The target is a bacterial C_GCAxxG_C_C family protein, with this sequence: MSFKDYLGIKDSLIPRLATGFGGGIGRKGSLCGAFTGSIMAIGMKIGRTDPKDKEAVAKVYGKCREFWDQFEKEFGSNVCYNITGFHLDNEEERQKWLASGGMEKCAAIVEKTAQMLCDFFNEIK

The starting binder is a nanobody, numbered sequentially along its chain rather than by an antibody scheme: QVQLVESGGGLVQAGGSLTLSCVASGRTAIIFVRGWFRQAPGKEREFVAAIAWVGRKTNYADSVKGRFTISRDDAKNTVYLQMNSLKPEETAVYYCAASDYVVIRTSESEYDYWGQGTQVTVSS

In silico complex, binder last:
Amino acid sequence: MSFKDYLGIKDSLIPRLATGFGGGIGRKGSLCGAFTGSIMAIGMKIGRTDPKDKEAVAKVYGKCREFWDQFEKEFGSNVCYNITGFHLDNEEERQKWLASGGMEKCAAIVEKTAQMLCDFFNEIK
Amino acid sequence: QVQLVESGGGLVQAGGSLTLSCVASGRTAIIFVRGWFRQAPGKEREFVAAIAWVGRKTNYADSVKGRFTISRDDAKNTVYLQMNSLKPEETAVYYCAASDYVVIRTSESEYDYWGQGTQVTVSS
């Protein structure tokens, strides 16, 4: 499953699980949806199915910290408000964000993130 | 493909002001950083200023801080460089540049798209 298929980015609807992370969690400007979607993808690939599997938890935490650092290096922040500069839960600011090309810019960030994640998974095997 | 077209260059007396404009066209959604470089005769092209969409950040070369201001008009896909208190040593060809790097970079090798340049001449 590609990152885009998991998040429903191409021609499919965004999966029910991921919907609330949009706009930095319901447009509150928190963690970027591209980042949180990546964390979910890491969990899908190497996450635990047994709540007692402490080795799986340690490995996932380590990989999430690695991806966090890579994401911040690439984009300057993993926080939606820090990336966009707009409070997307305010309608006037959302319209400014749209006028700035924000929809297309954020889509481009998602695409860049998907490529980063593919490369990242190749390191995990 | 992204195309960048500069305008606003010309002759100005030392201490004067000039505004450069750079209009972007084509596939502009992939452009996160827009900036200005300049090249004086016999010198390497050097960073002047840049503005990023992410974080709405700006960066300036130390030599122009306080005198130059970069800004943008998103509706027109245009970036401006307001140059005040111009000095004769700022005579150069000024180039508009753009990058798909999301964070501002100051090396010319990190910019993928370039305008053809506009001459600025500051007379003594």

All structures and effects on binding here are computed, and none has been tested in an experiment.

What does A29->S/Y101->N do to the strength of the complex? Nothing notable, by prediction. In the binder's CDR1, A29 rests against the target's E104 and makes a backbone hydrogen bond to its K105. Serine keeps the first contact and loses the second. Position 101, in CDR3, has no lasting contact with the target as either residue. The starting nanobody remains the best design so far.

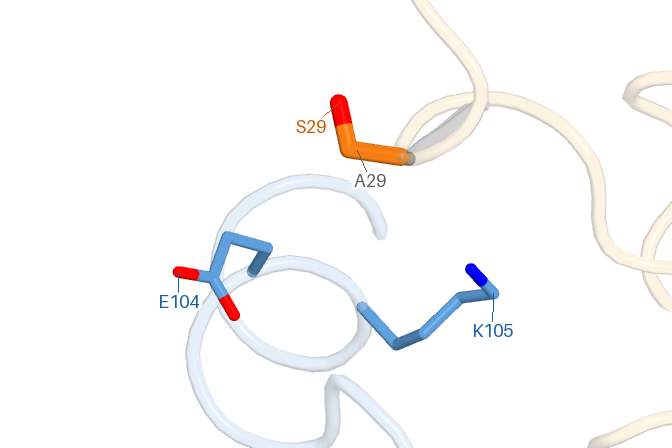
A29->S beside the target's E104 and K105, with the old side chain in gray, the new one in orange and target residues in blue. The close-ups each come from a single predicted structure, whose polar contacts are dashed; a bond that most other predictions lack is treated as absent in the text.

How does F32->L/V102->T rate as a change to binding? Harmful, the prediction says. F32 in CDR1 lies across the target's K105, A108, I109 and K112, while V102 in CDR3 touches its F75 and K112. With both replaced, the model cannot place the binder confidently. Leucine offers less surface than a ring and threonine adds a hydroxyl, so either could weaken this largely nonpolar packing.

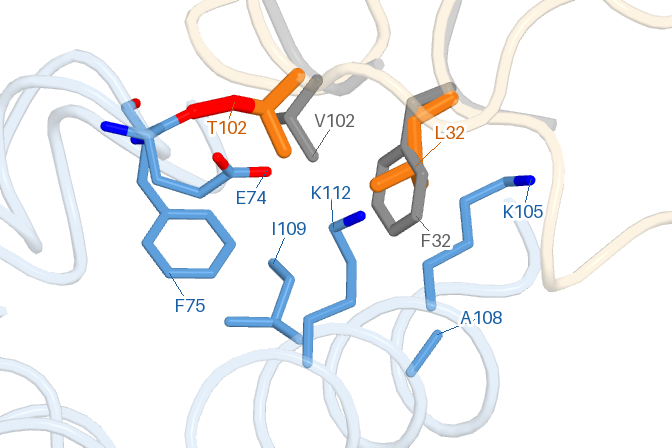
F32->L and V102->T, with the target's E74, F75, K105, A108, I109 and K112.

Is the effect of F32->N/D100->Y on affinity positive, negative or null? It is predicted to be strongly negative. Small, polar asparagine replaces the ring at 32, and bulky tyrosine replaces a CDR3 aspartate that makes a backbone hydrogen bond to the target's K112. No reliable pose emerges. Losing F32 is a plausible cause, though this candidate cannot separate the two substitutions.

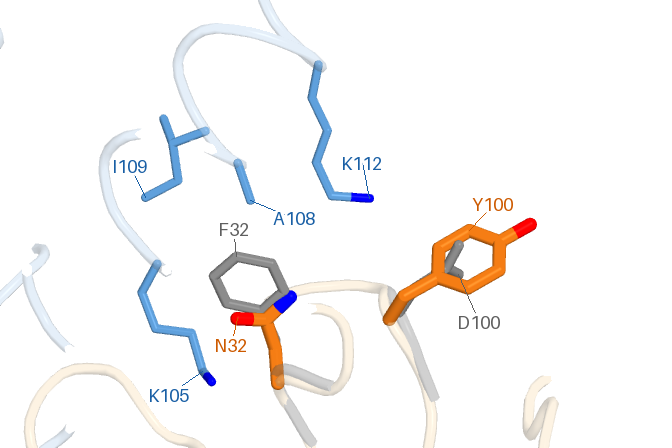
F32->N and D100->Y laid onto the earlier design's pose, near the target's K105, A108, I109 and K112.

What does A29->K/V103->L do to the complex? It strengthens it in the model. K29 keeps alanine's contacts, reaches the target's G101 and forms a salt bridge with its E104. In CDR3, V103 only grazes the target's E74, F75 and G76, whereas the longer leucine settles against them. Charge pairing and fuller packing may both help, apparently outweighing hydrogen bonds lost from the binder's T28, W53 and G55. This becomes the best design so far, and both substitutions carry forward.

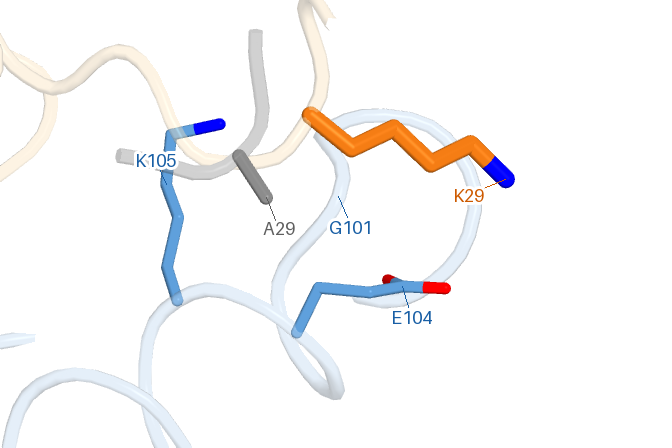
A29->K with the target's G101, E104 and K105.

How does I30->T/E110->D rate for binding? Neutral, most likely. Position 30 in CDR1 just brushes the target's E104 and K105 with either side chain, and position 110 in CDR3 makes no regular contact. With so little at stake at the interface, a similar prediction makes sense. Neither substitution is kept from this candidate.

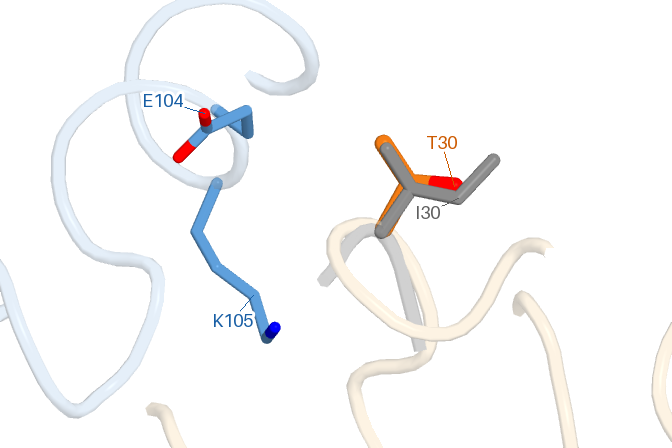
I30->T next to the target's E104 and K105.

Which way does F32->T/L103->Y move affinity? Sharply down, according to the prediction. Threonine is too short to cover the target's K105, A108 and I109 as F32 does, and tyrosine may be too large for leucine's place against E74, F75 and G76. The model finds no convincing way to dock this candidate, so these explanations rest on the old contacts alone.

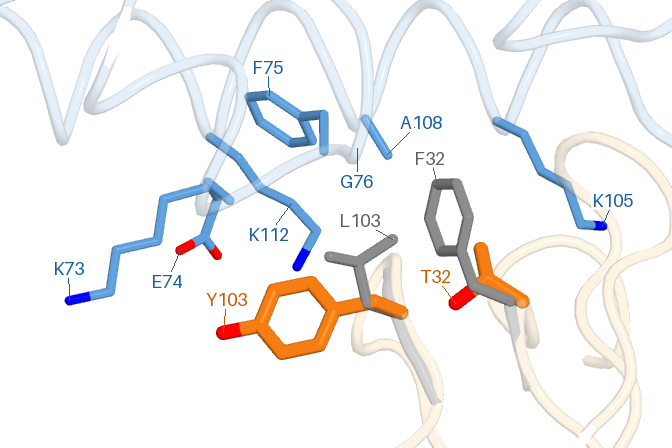
F32->T and L103->Y laid onto the earlier design's pose, with target residues including E74, F75, G76, K105 and A108.

What does F32->Y/R56->N do to the strength of the complex? It is expected to weaken it. Y32 stays against the target's K105 and hydrogen bonds to its backbone, but gives up A108 and I109, suggesting that a hydroxyl suits this spot poorly. In CDR2, R56 lies along the target's G85 and F86 and hydrogen bonds to the G85 backbone; the shorter asparagine does neither. The binder's G55 regains a backbone bond to the target's N82, but CDR3 loses some packing as well.

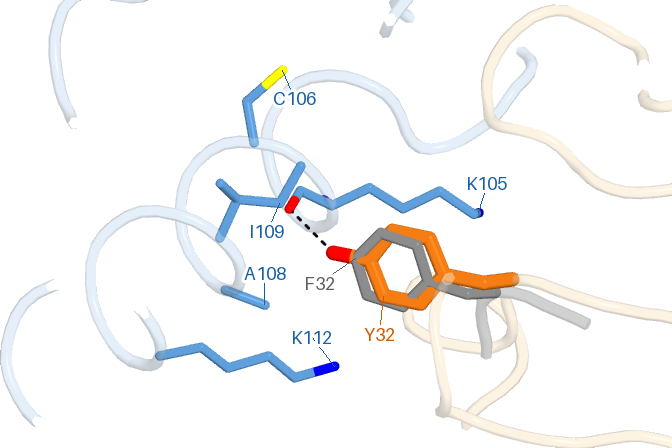
F32->Y among the target's K105, C106, A108, I109 and K112.

How does I30->T/V102->F rate as a change to binding? Beneficial, most likely. F102 keeps valine's contacts with the target's F75 and K112 and extends to E74 and I109, while T30 remains at the margin. The binder's W53 also picks up the target's W97, although D100 loses its bond to K112. Since I30->T made little difference alongside E110->D, the larger nonpolar surface at 102 is the likelier source of the gain. Both substitutions enter the best design so far.

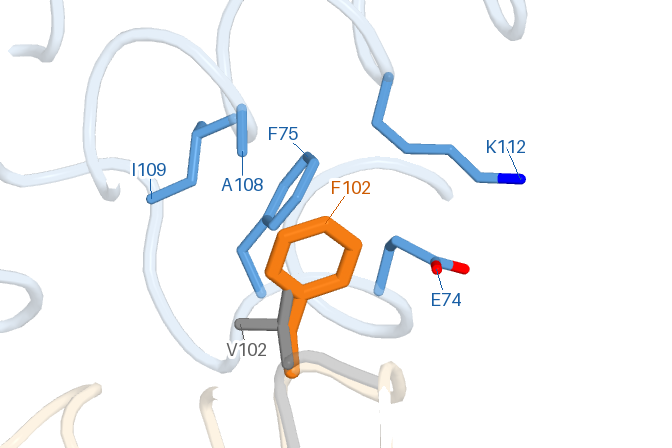
V102->F with the target's E74, F75, A108, I109 and K112.

Is the effect of V54->L/F102->Y on affinity positive, negative or null? Negative by a wide margin, as computed. In CDR2, V54 touches the target's I83, and leucine adds F75. Y102 holds on to F75 and K112 but loses E74 and I109. Elsewhere, the binder's K29 regains the target's G101, but W53 parts from W97, and L103 from E74 and F75. Both new side chains meet F75, so crowding there might be unsettling their neighbors.

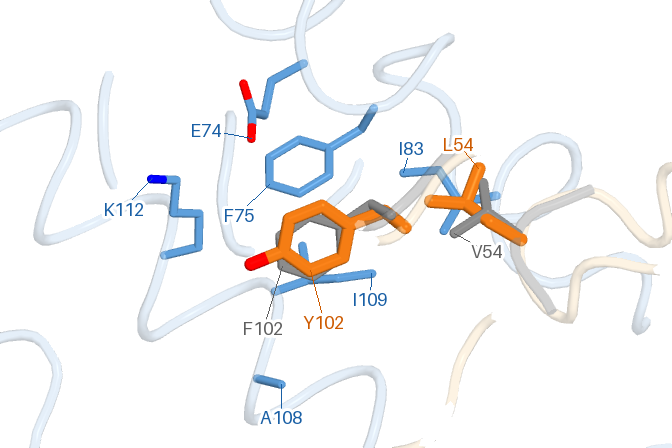
V54->L and F102->Y around the target's E74, F75, I83, A108, I109 and K112.

What does R34->Y/V54->I do to the complex? The prediction is that it strengthens it. Isoleucine keeps valine's contact with the target's I83 and adds F75. Leucine did that too, but isoleucine retains valine's branching near the backbone, which may fit better. Position 34 in CDR1 has no persistent target contact before or after, though an indirect contribution remains possible. The gain comes despite the binder's framework R72 now sitting near the like-charged K105 of the target. Both substitutions carry forward into a new best design so far.

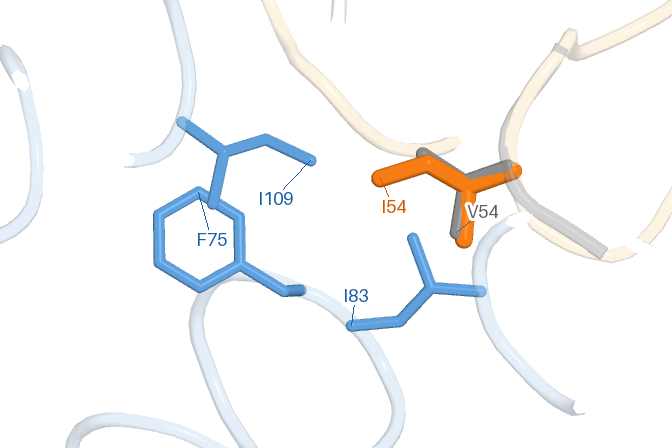
V54->I with the target's F75, I83 and I109.

How does F32->Q/W53->D rate for binding? Very harmful, by prediction. W53 in CDR2 spreads over the target's I83, T84, W97, G102 and K105 and hydrogen bonds to S100, while F32 covers the neighboring patch. Swapping both rings for smaller polar groups leaves the binder without a dependable pose, probably because so much packing surface goes at once.

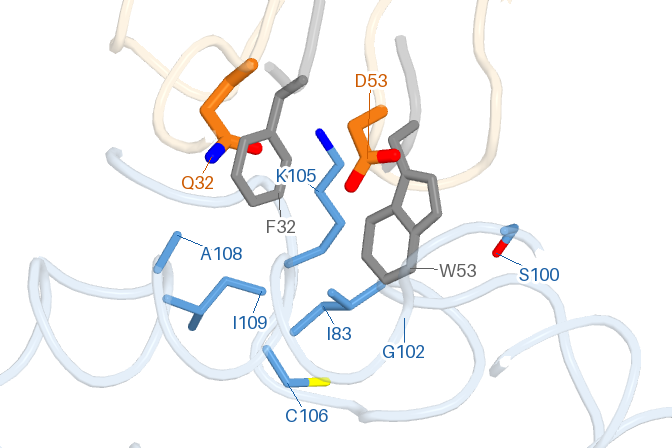
W53->D and F32->Q, with target residues including I83, S100, G102, K105, A108 and I109.

Which way does I31->W/I54->L move affinity? Down, in the model. Position 31 in CDR1 hardly meets the target's K105 even as tryptophan, and L54 touches F75 and I83 just as isoleucine does. The binder's T30 gains hydrogen bonding to K105 while K29 loses it. These contacts do not explain the decline, although leucine at 54 has again appeared in a poorer candidate.

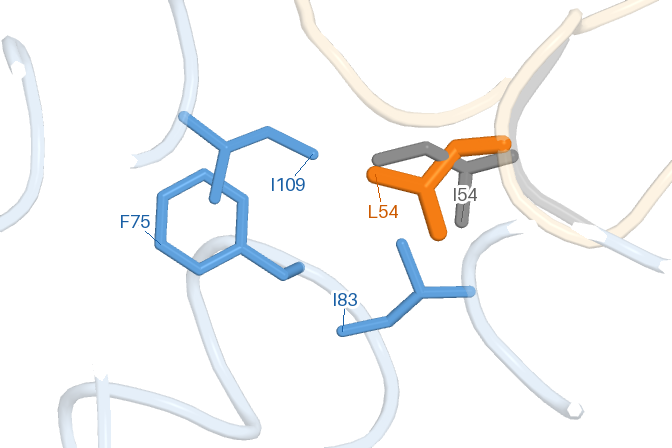
I54->L beside the target's F75, I83 and I109.

What does I54->F/R56->F do to the strength of the complex? It greatly weakens it, as modeled. F54 still meets the target's F75 and I83, so the ring brings extra bulk without new partners. F56 loses arginine's packing on G85 and F86 and cannot supply its hydrogen bond. Asparagine also lost these contacts, which suggests that this target loop favors a long, flexible hydrogen bond donor.

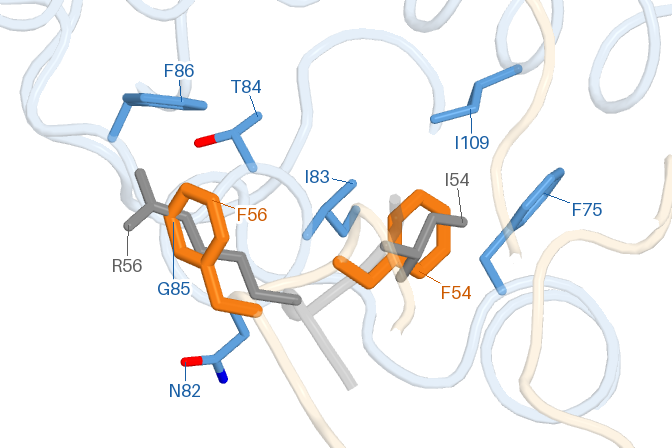
I54->F and R56->F, with target residues including F75, I83, G85 and F86.

How does T28->F/F102->Y rate as a change to binding? Neutral, most likely, so neither is kept. Position 28 in CDR1 only skims the target's K105 either way. Y102 retains the target's F75 and K112, trading A108 and I109 for E74. Tyrosine thus seems tolerable here, which hints that the earlier drop with V54->L/F102->Y came from the leucine or from the pairing.

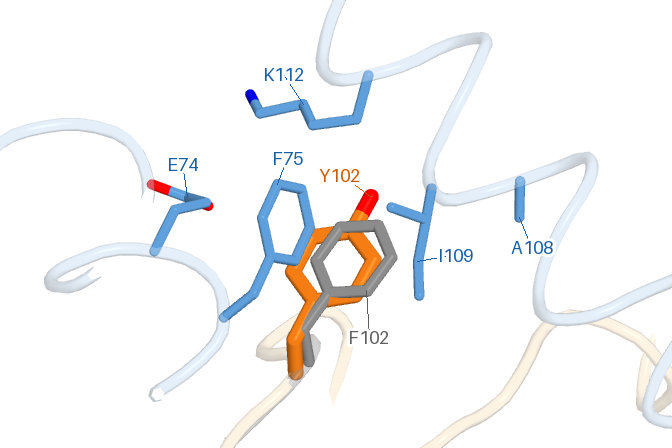
F102->Y with the target's E74, F75, A108, I109 and K112.

Is the effect of G55->D/L103->E on affinity positive, negative or null? Strongly negative, the model predicts. D55 in CDR2 preserves glycine's backbone hydrogen bond with the target's I83. E103 still touches F75 and hydrogen bonds to the G76 backbone, but loses leucine's packing on E74 and G76. Placing an acid near the target's acidic E74 may be costly, and so may replacing a flexible glycine.

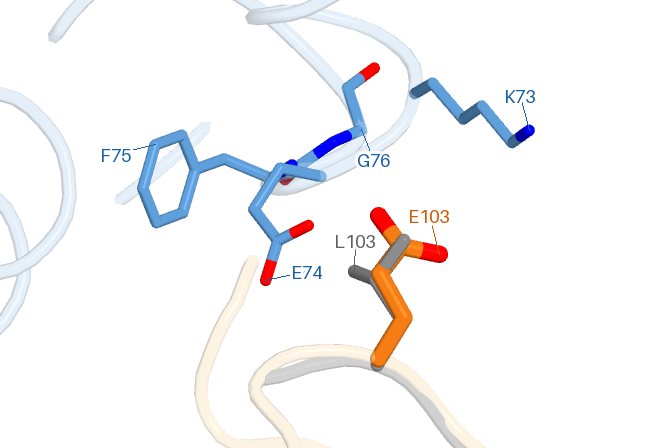
L103->E next to the target's K73, E74, F75 and G76.

What does W53->Q/F102->V do to the complex? It is predicted to weaken it severely, leaving no trustworthy pose. Glutamine can hydrogen bond but lacks tryptophan's broad face, and valine is too small to match F102's reach across the target's F75, A108, I109 and K112. Earlier designs docked with V102, so losing W53 is the likelier reason the pose disappears.

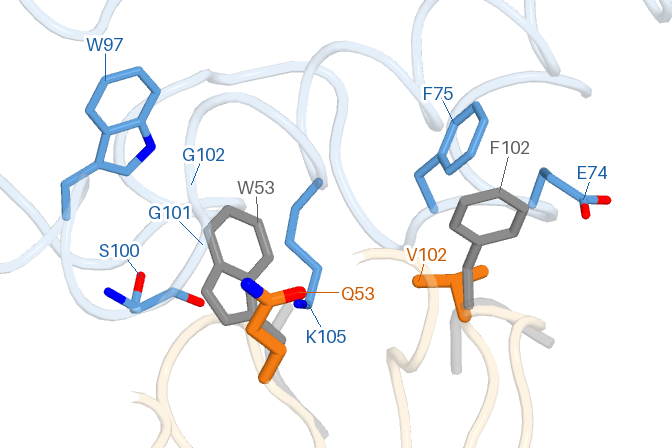
W53->Q and F102->V laid onto the earlier design's pose, with target residues including E74, F75, W97, S100, G102 and K105.

The best design overall carries A29->K/I30->T/R34->Y/V54->I/V102->F/V103->L. It is predicted to bind far better than the starting nanobody, and its interface is modeled with confidence.

Its sequence is: QVQLVESGGGLVQAGGSLTLSCVASGRTKTIFVYGWFRQAPGKEREFVAAIAWIGRKTNYADSVKGRFTISRDDAKNTVYLQMNSLKPEETAVYYCAASDYFLIRTSESEYDYWGQGTQVTVSS

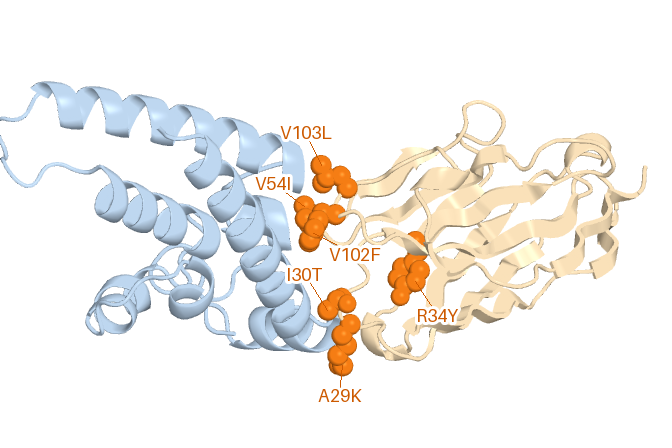
The whole final complex, with the target in pale blue, the binder in pale orange and the side chains that differ from the start as orange spheres.

For this target, the predictions favor aromatic rings spread across its helices: the binder's F32 on K105, A108 and I109, W53 between I83, W97 and K105, and F102 on F75, I109 and K112. Medium-sized nonpolar side chains complete the packing, with isoleucine at 54 against the target's F75 and I83, and leucine at 103 against E74, F75 and G76.

Around that core, they favor keeping the binder's G55, whose backbone pairs with the target's I83, and R56, which reaches G85 and F86. Lysine suits position 29 beside the target's E104, although its salt bridge does not persist in the final model. Positions 28, 30, 101 and 110 appear more forgiving.

Although the substitutions always came in pairs, the predictions consistently argue against replacing F32, W53 or R56, putting leucine or phenylalanine at 54, or putting glutamate or tyrosine at 103. Above all, they disfavor trading nonpolar packing for a small or polar side chain, even one that offers a new hydrogen bond.